Designing a nanobody against a Thiofilum sulfur relay protein

The surface our nanobody covers is mostly helical, a patch of leucine and aromatic side chains bordered by charged ones, many of them glutamates. It belongs to a TusE/DsrC/DsvC family sulfur relay protein from Thiofilum.

Here is the target: MPSILQTVKRDNEGYLLNPDDWSETLMEQLATEQALVLSAEQRSIVLFIREYYEANATVPEARKLLKYMREQWGEDKGTRKYLYQLFPHGYAQQACKMAGMRKPLKLMLDV

And here is the starting binder: DVQLVESGGGLVQPGGSLRLSCAASESISGISMLAWYRQGPGEQRELVAVIMSGGSTYYADSVKGRFTISRDNAKNMVYLLMSNLRPEDTAVYYCNRFGLEPWGQGTQVTVSS

Here is the predicted structure of the unmutated complex.
């Protein structure tokens, strides 16, 4: 697959500058850049963040993501602990970046 | 908020087929991800199938090869074609904008001999 990472504008940490440049192909290439092949659960989280942004013009707070995870996989998997097992380097630095978000602001750091 | 209304559920024998429909209250052409979820009695609401605006699809392993999601942007419709149905497919099926609230009432599918 041709890399589209070279055709989109990104900040110095690799976040998209324009979230509208996002695509499924870009999501997979961003994951590969972090040496990840997304599991079904990881993919579902990234896609939830993406669609939430498209509907609301903002990144979901972690509490909303954890609610989604609980609804899908139960209470034992709807936790911050499980989220960090899926994304060990951080919700923002992995999941939000792969969803095509800009670098998160202070509000997301209050997880 | 787009409203998504599910229909087409019913009682079917194992091995049978059923097509679910989802009517949107407004254009879906601008919606990237539309999905079917299902929820059996006492269970979580499980993601079943996703269709992207570009036509890419994803399926839960439990339904892969048996279910087909499609969308018709001109008619503002999403469909789920279910074939080779099994008793464990019994659930309320929801059409939804990939996990976002609000949820519709769903449509009941019952697979029983």
């Amino acid at each position: 697959m041709p890399s589209i990472l070279q055709t989109v504008k990104r900040d110095n940490e690799g976040y998209l500058l324009n979230p509208d440049d996002w695509s499924e192909t870009l999501m997979e290439q961003l994951a590969t850049e972090q040496a990840l092949v997304l599991s079904a659960e990881q993919r579902s989280i990234v896609l939830f963040i993406r669609e939430y942004y498209e509907a609301n013009a903002t990144v979901p707070e972690a509490r909303k993501l954890l609610k989604y995870m609980r609804e899908q996989w139960g209470e034992d998997k709807g936790t911050r602990k499980y989220l960090y097992q899926l994304f060990p380097h951080g919700y923002a630095q992995q999941a939000c970046k792969m969803a095509g978000m800009r670098k998160p602001l202070k509000l997301m750091l209050d997880v | 908020d787009v409203q998504l209304v599910e229909s087409g559920g019913g009682l079917v024998q194992p091995g049978g087929s059923l097509r679910l429909s989802c009517a949107a209250s407004e254009s879906i052409s601008g919606i990237s991800m539309l999905a079917w979820y299902r929820q059996g009695p006492g269970e979580q609401r499980e993601l079943v199938a996703v269709i992207m605006s570009g036509g890419s699809t994803y399926y839960a392993d439990s339904v892969k090869g048996r279910f087909t999601i499609s969308r018709d942007n001109a008619k503002n419709m999403v469909y789920l074609l279910m074939s080779n149905l099994r008793p464990e497919d019994t659930a309320v099926y929801y059409c939804n904008r990939f996990g976002l609230e609000p949820w519709g009432q769903g449509t009941q599918v019952t697979v029983s001999s």

We number sequentially along each chain, without an antibody scheme. Every structure and outcome here is computed, and none is measured. Each trial makes several swaps in the working design, our best binder so far, and is compared with it.

Trial 1. Provided S32G, Y58R and R97K are present, the binder's hold is predicted to loosen sharply. In the working design, S32 hydrogen-bonds to target E54, Y58 grazes target R43, and R97 forms a salt bridge with target E51. Lysine keeps that positive charge, yet the variant has no reliable placement.

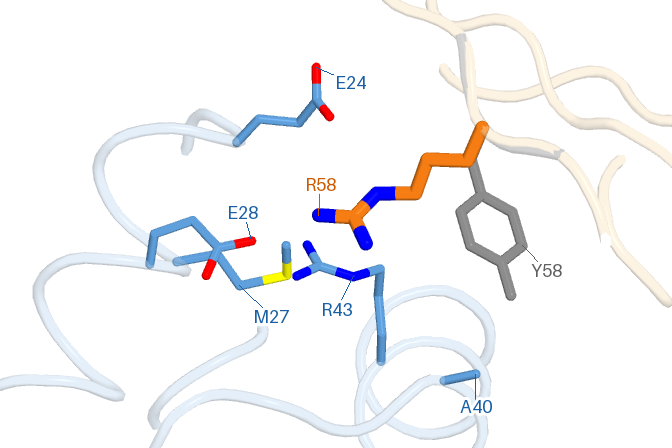
Y58R is overlaid on the earlier pose near target E24, M27 and R43, with the old side chain gray, the new orange and target residues blue. Throughout, dashed lines are the polar contacts of just the one model drawn; the text follows the consensus of the predictions, so the two can differ.

Trial 2. With R97N, F98D, G99P and E101D, the modelled grip is far worse. These CDR3 swaps leave no convincing pose. Binder F98 normally lies against target S44, L47, F48 and E51, where aspartate would plausibly bury a charge beside another acid.

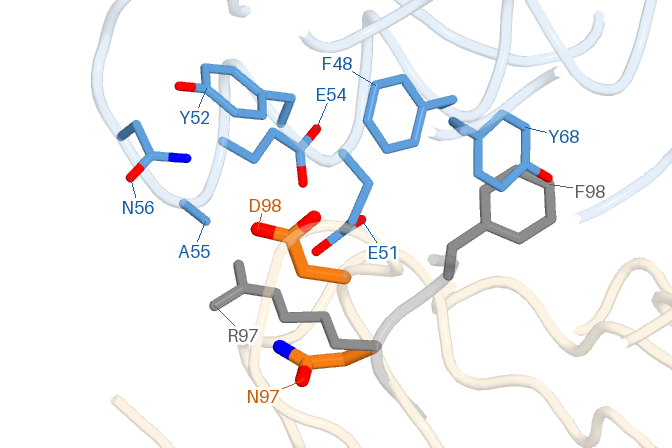
F98D and R97N are overlaid on the earlier pose near target F48, E51 and A55.

Trial 3. When you put S32R, G54D, L100G and E101K into the binder, predicted affinity falls steeply. Glycine removes the L100 side chain from target F48, E51 and Y52, and E101K reverses a charge paired with target K67. Either could hurt, but we have no dependable complex to inspect.

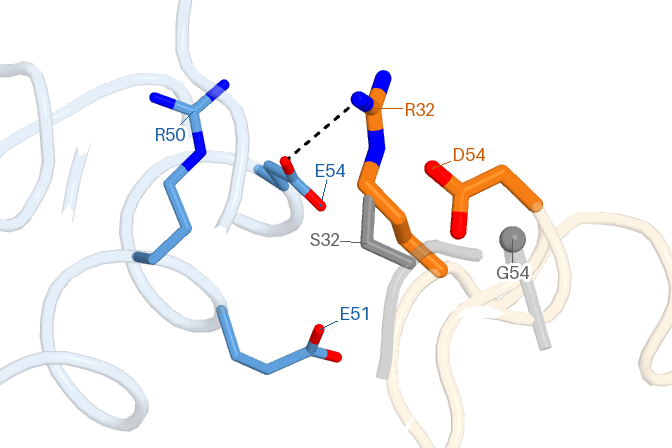
S32R and G54D appear with target R50, E51 and E54.

Trial 4. With I31T, M33E, S56Y and F98W, the binder is expected to rank far below the working design. Its position becomes uncertain. M33, in CDR1, ordinarily rests on target L47, R50 and E51, and glutamate may suit neither the leucine nor the neighboring acid.

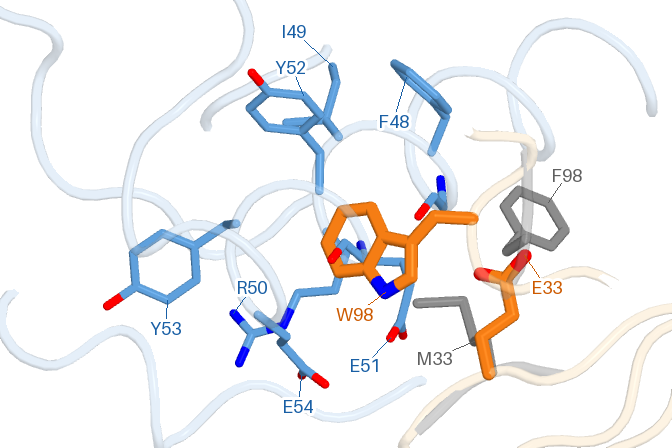
F98W and M33E sit on the earlier pose beside target L47, F48, R50 and E51.

Trial 5. Provided M33V, G99Y and L100A are present, the computed hold loosens greatly. Two packing side chains shrink, while a ring replaces the glycine skimming target F48 and Y68. No clear pose emerges, so lost packing and crowding are only guesses.

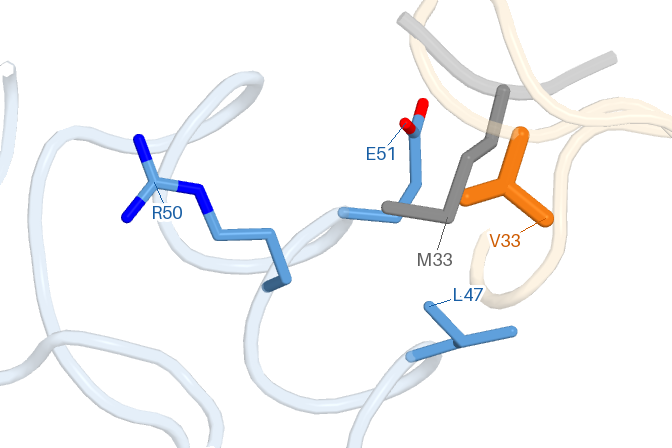
M33V is shown with target L47, R50 and E51.

Trial 6. With Y58W, F98Y and G99W, this binder is predicted to grip much worse. All three residues grow, two of them beside target F48. Perhaps that patch cannot take the bulk, though the new contacts are unresolved.

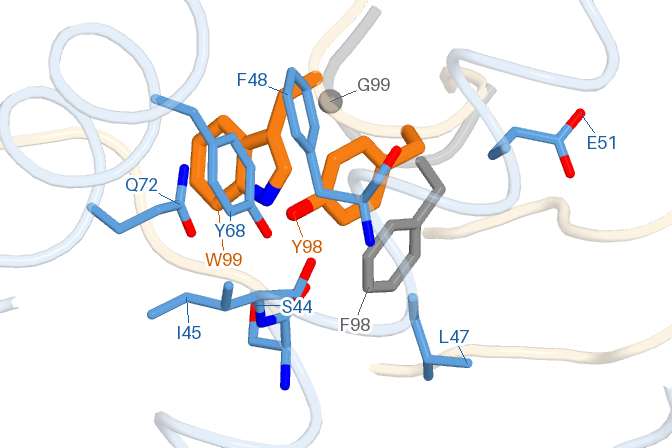
F98Y and G99W are laid onto the earlier pose near target L47, F48 and Y68.

Trial 7. When you put in S32R, G54N, L100G and E101G, modelled affinity drops sharply. CDR3 gives up its leucine against target F48 and Y52 and its partner for target K67. Three consecutive glycines may also make the loop too flexible, and no settled pose appears.

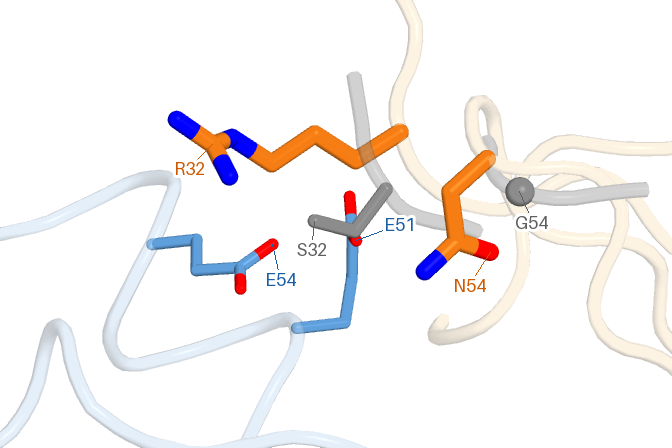
S32R and G54N appear beside target E51 and E54.

Trial 8. With S32Y, R97W and F98M, the prediction puts the binder far below the working design. Tryptophan cannot reproduce the salt bridge to target E51, and methionine offers target L47 and F48 no flat ring. Without a trustworthy structure, both explanations stay tentative.

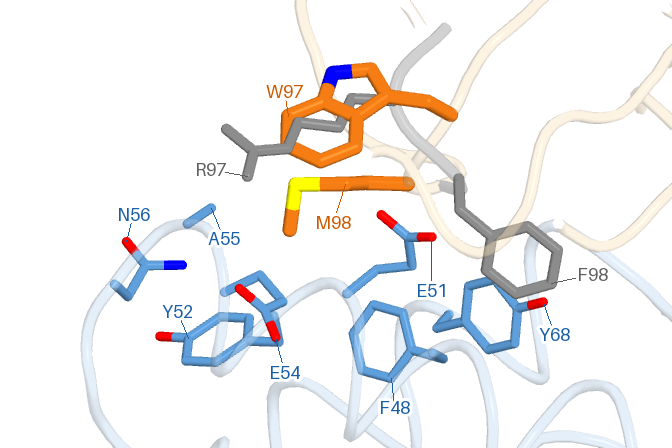
F98M and R97W are shown with target F48, E51 and A55.

Trial 9. Provided F98L, G99P and L100Y are present, we expect a much looser hold. The ring and the leucine that meet target F48 and E51 trade places, and the binder cannot be placed with confidence. Hydrophobic character alone seems insufficient here.

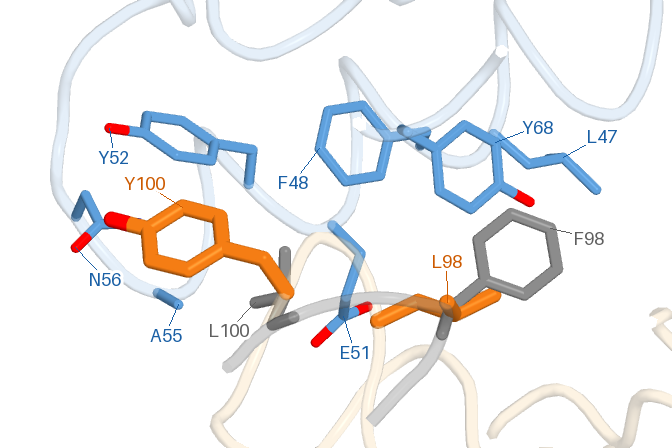
F98L and L100Y are overlaid on the earlier pose near target F48, E51 and Y52.

Trial 10. With R97H, G99L and L100R, the computed grip is far weaker. Histidine, usually neutral, is probably a poorer partner for target E51, while arginine brings charge to where leucine met target F48 and Y52. The new arrangement is undetermined.

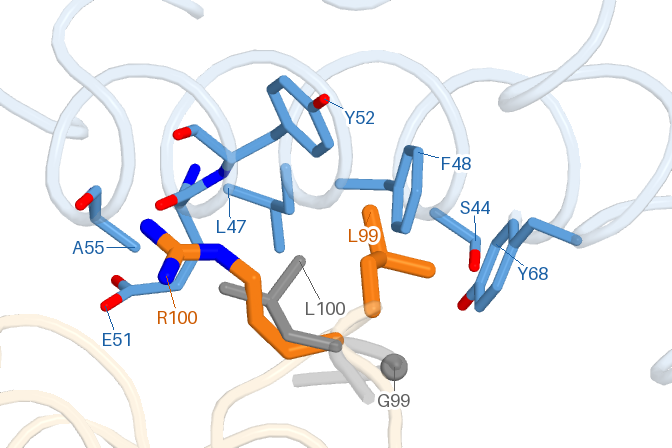
L100R and G99L sit on the earlier pose beside target F48, Y52 and Y68.

Trial 11. When you introduce S32H, M33I, M52K and G99Y, predicted affinity falls a long way. Lysine might seem suited to target E24, which M52 touches from CDR2, but no credible pose results. Branching at binder position 33 or bulk at 99 could outweigh any attraction.

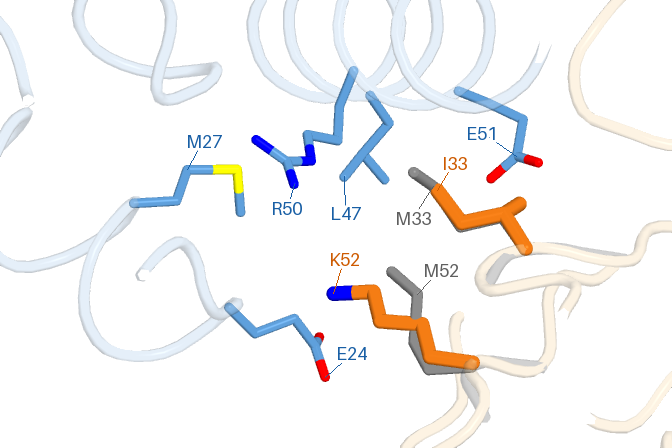
M33I and M52K are laid onto the earlier pose near target E24, L47 and R50.

Trial 12. With I31R, S32N, R97F and L100M, the binder is modelled to rank far below the working design. I31 only brushes target E51, so arginine there may be no substitute for the R97 salt bridge. We get no firm placement to check that.

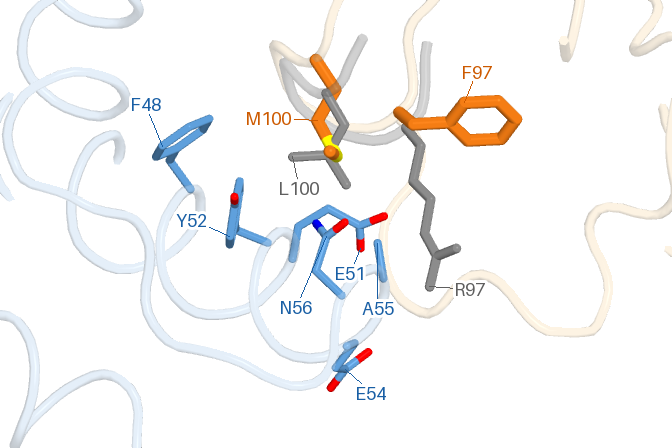
L100M and R97F appear with target F48, E51, Y52 and A55.

Trial 13. Provided F98Y, L100I and E101L are present, the predicted hold loosens. Y98 and I100 keep their predecessors' packing partners, but L101 loses the salt bridge to target K67. Hydrogen bonds from binder R45 to target E71 and binder S56 to target E24 also vanish. These polar losses may explain the decline.

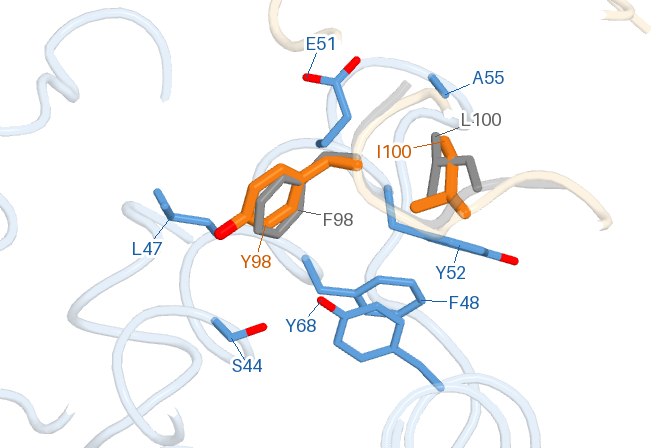
F98Y and L100I are shown against target L47, F48, E51 and Y52.

Trial 14. With S53K, G54N, S56N and G99P, this binder is predicted to grip better, and all four swaps enter the working design. Proline nestles against target F48 and Y68, which glycine only skimmed. N56 hydrogen-bonds to the backbone of target W22, replacing serine's bond to target E24, while K53 and N54 make glancing contacts. The pose shifts too: M52 gains target W22, Y58 gains target L47, and S32 moves its hydrogen bond from target E54 to E51. M33 loses its packing on target L47 and backbone bond to target E51. Proline may fill space and stiffen CDR3, but it also appears in trials 2 and 9, so its company evidently matters.

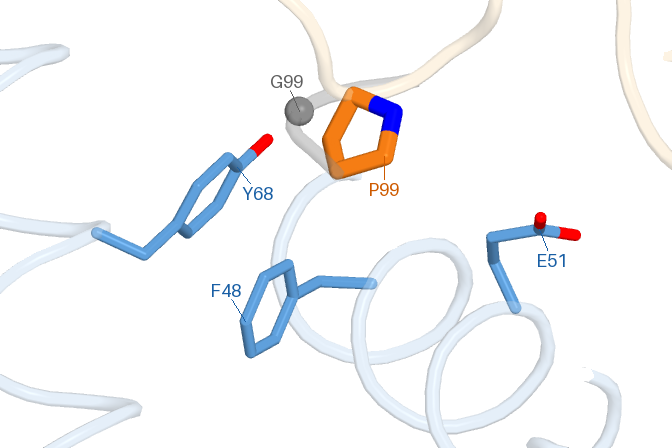
G99P is shown with target F48, E51 and Y68.

Trial 15. When you add S32K, V50R, Y58F and Y59E, computed affinity falls steeply. In the working design, Y58 now lies across target E24, M27, R43 and L47, and the Y59 backbone bonds to target E24. Glutamate might repel that acid, and arginine might crowd target L47, but the variant's pose is unclear.

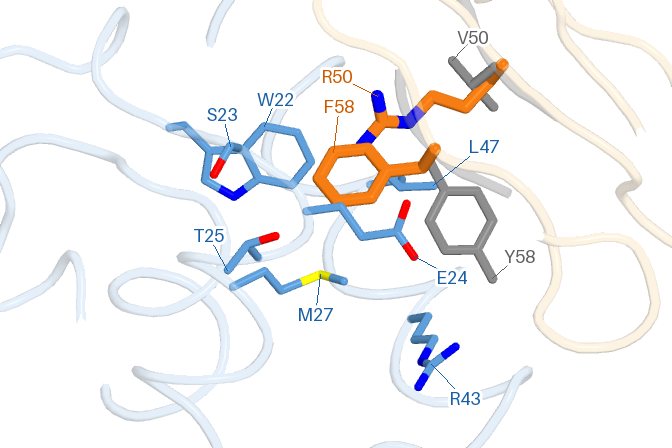
Y58F and V50R are overlaid on the earlier pose near target E24, M27, R43 and L47.

Trial 16. With S32F, G55R and E101K, the binder is expected to rank above the working design, so we carry all three forward. F32 trades a hydrogen bond to target E51 for packing along target R50, E51 and E54, whose carbon stems can support a ring. Neither R55 nor K101 makes steady contact, though E101K removes a negative charge near target E71. Broader packing and less repulsion may both contribute.

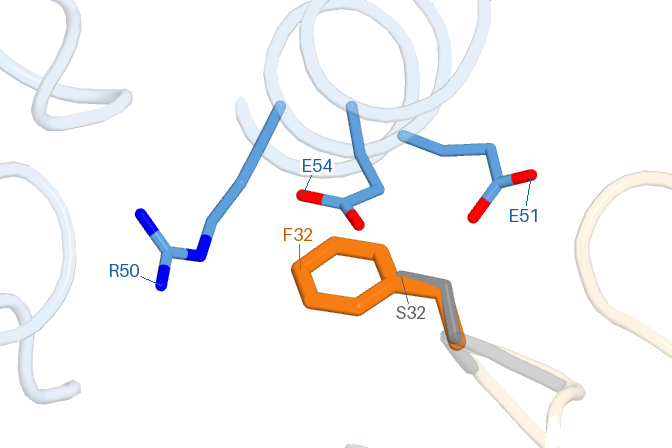
S32F appears beside target R50, E51 and E54.

Trial 17. Provided F32L, V50A, Y58L and F98Y are present, the modelled hold loosens greatly. Two packing rings become leucines, and a third gains a hydroxyl near target L47 and F48. No reliable pose remains, possibly because several contact patches change at once.

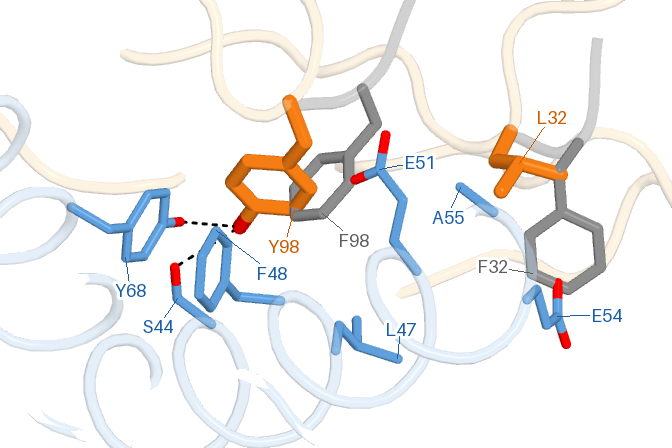
F98Y and F32L are shown with target L47, F48, E51 and E54.

Trial 18. With F32S, N54G and Y58F, the predicted grip is far worse. S32 regains its hydrogen bond to target E51 but surrenders the ring's packing, and G54 loses a faint touch on target D20. F58 keeps tyrosine's packing partners. That points toward the loss of F32, although the missing tyrosine hydroxyl could matter too.

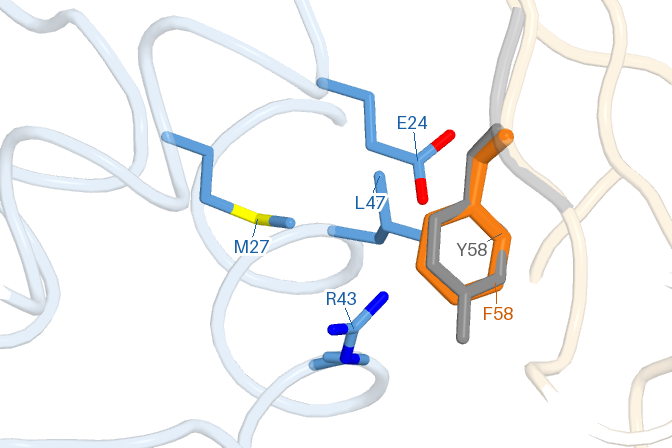
Y58F appears with target E24, M27, R43 and L47.

The best design overall comes from trial 16 and carries S32F, S53K, G54N, G55R, S56N, G99P and E101K. It is predicted to bind far better than the start, with a confidently modelled interface.

Here is its sequence: DVQLVESGGGLVQPGGSLRLSCAASESISGIFMLAWYRQGPGEQRELVAVIMKNRNTYYADSVKGRFTISRDNAKNMVYLLMSNLRPEDTAVYYCNRFPLKPWGQGTQVTVSS

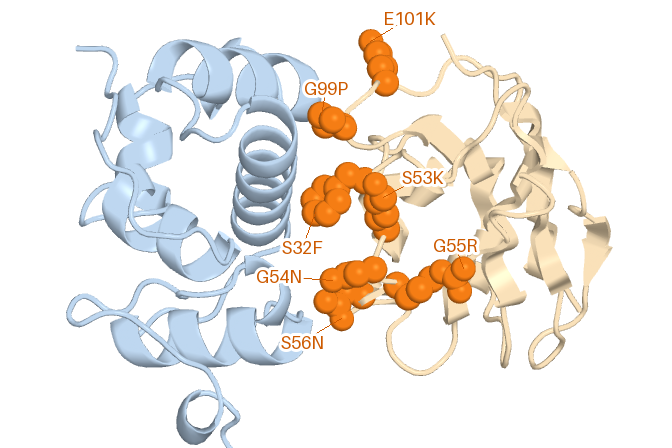
The whole final complex shows the target in pale blue, the binder in pale orange and the changed side chains as orange spheres.

So what does this target want? The predictions favor nonpolar packing at the center: binder F32 and M33 over target R50 and E51, F98 on target L47 and F48, and a compact P99 against target F48 and Y68. In CDR2, they favor methionine at 52 and a hydrogen-bonding asparagine at 56 against target W22, with tyrosine at 58 spanning target M27 and L47. The acidic edge takes polar partners: the binder's Y59 backbone bonds to target E24, and framework K64 forms salt bridges with target E24 and E28.

The predictions disfavor combinations that replace binder M33, Y58, R97, F98 or L100, or put a large side chain at 99. An acid at binder 101, near target E71, may also be worth avoiding once it no longer pairs with target K67. Since no swap is tried alone, these preferences are best read as a set.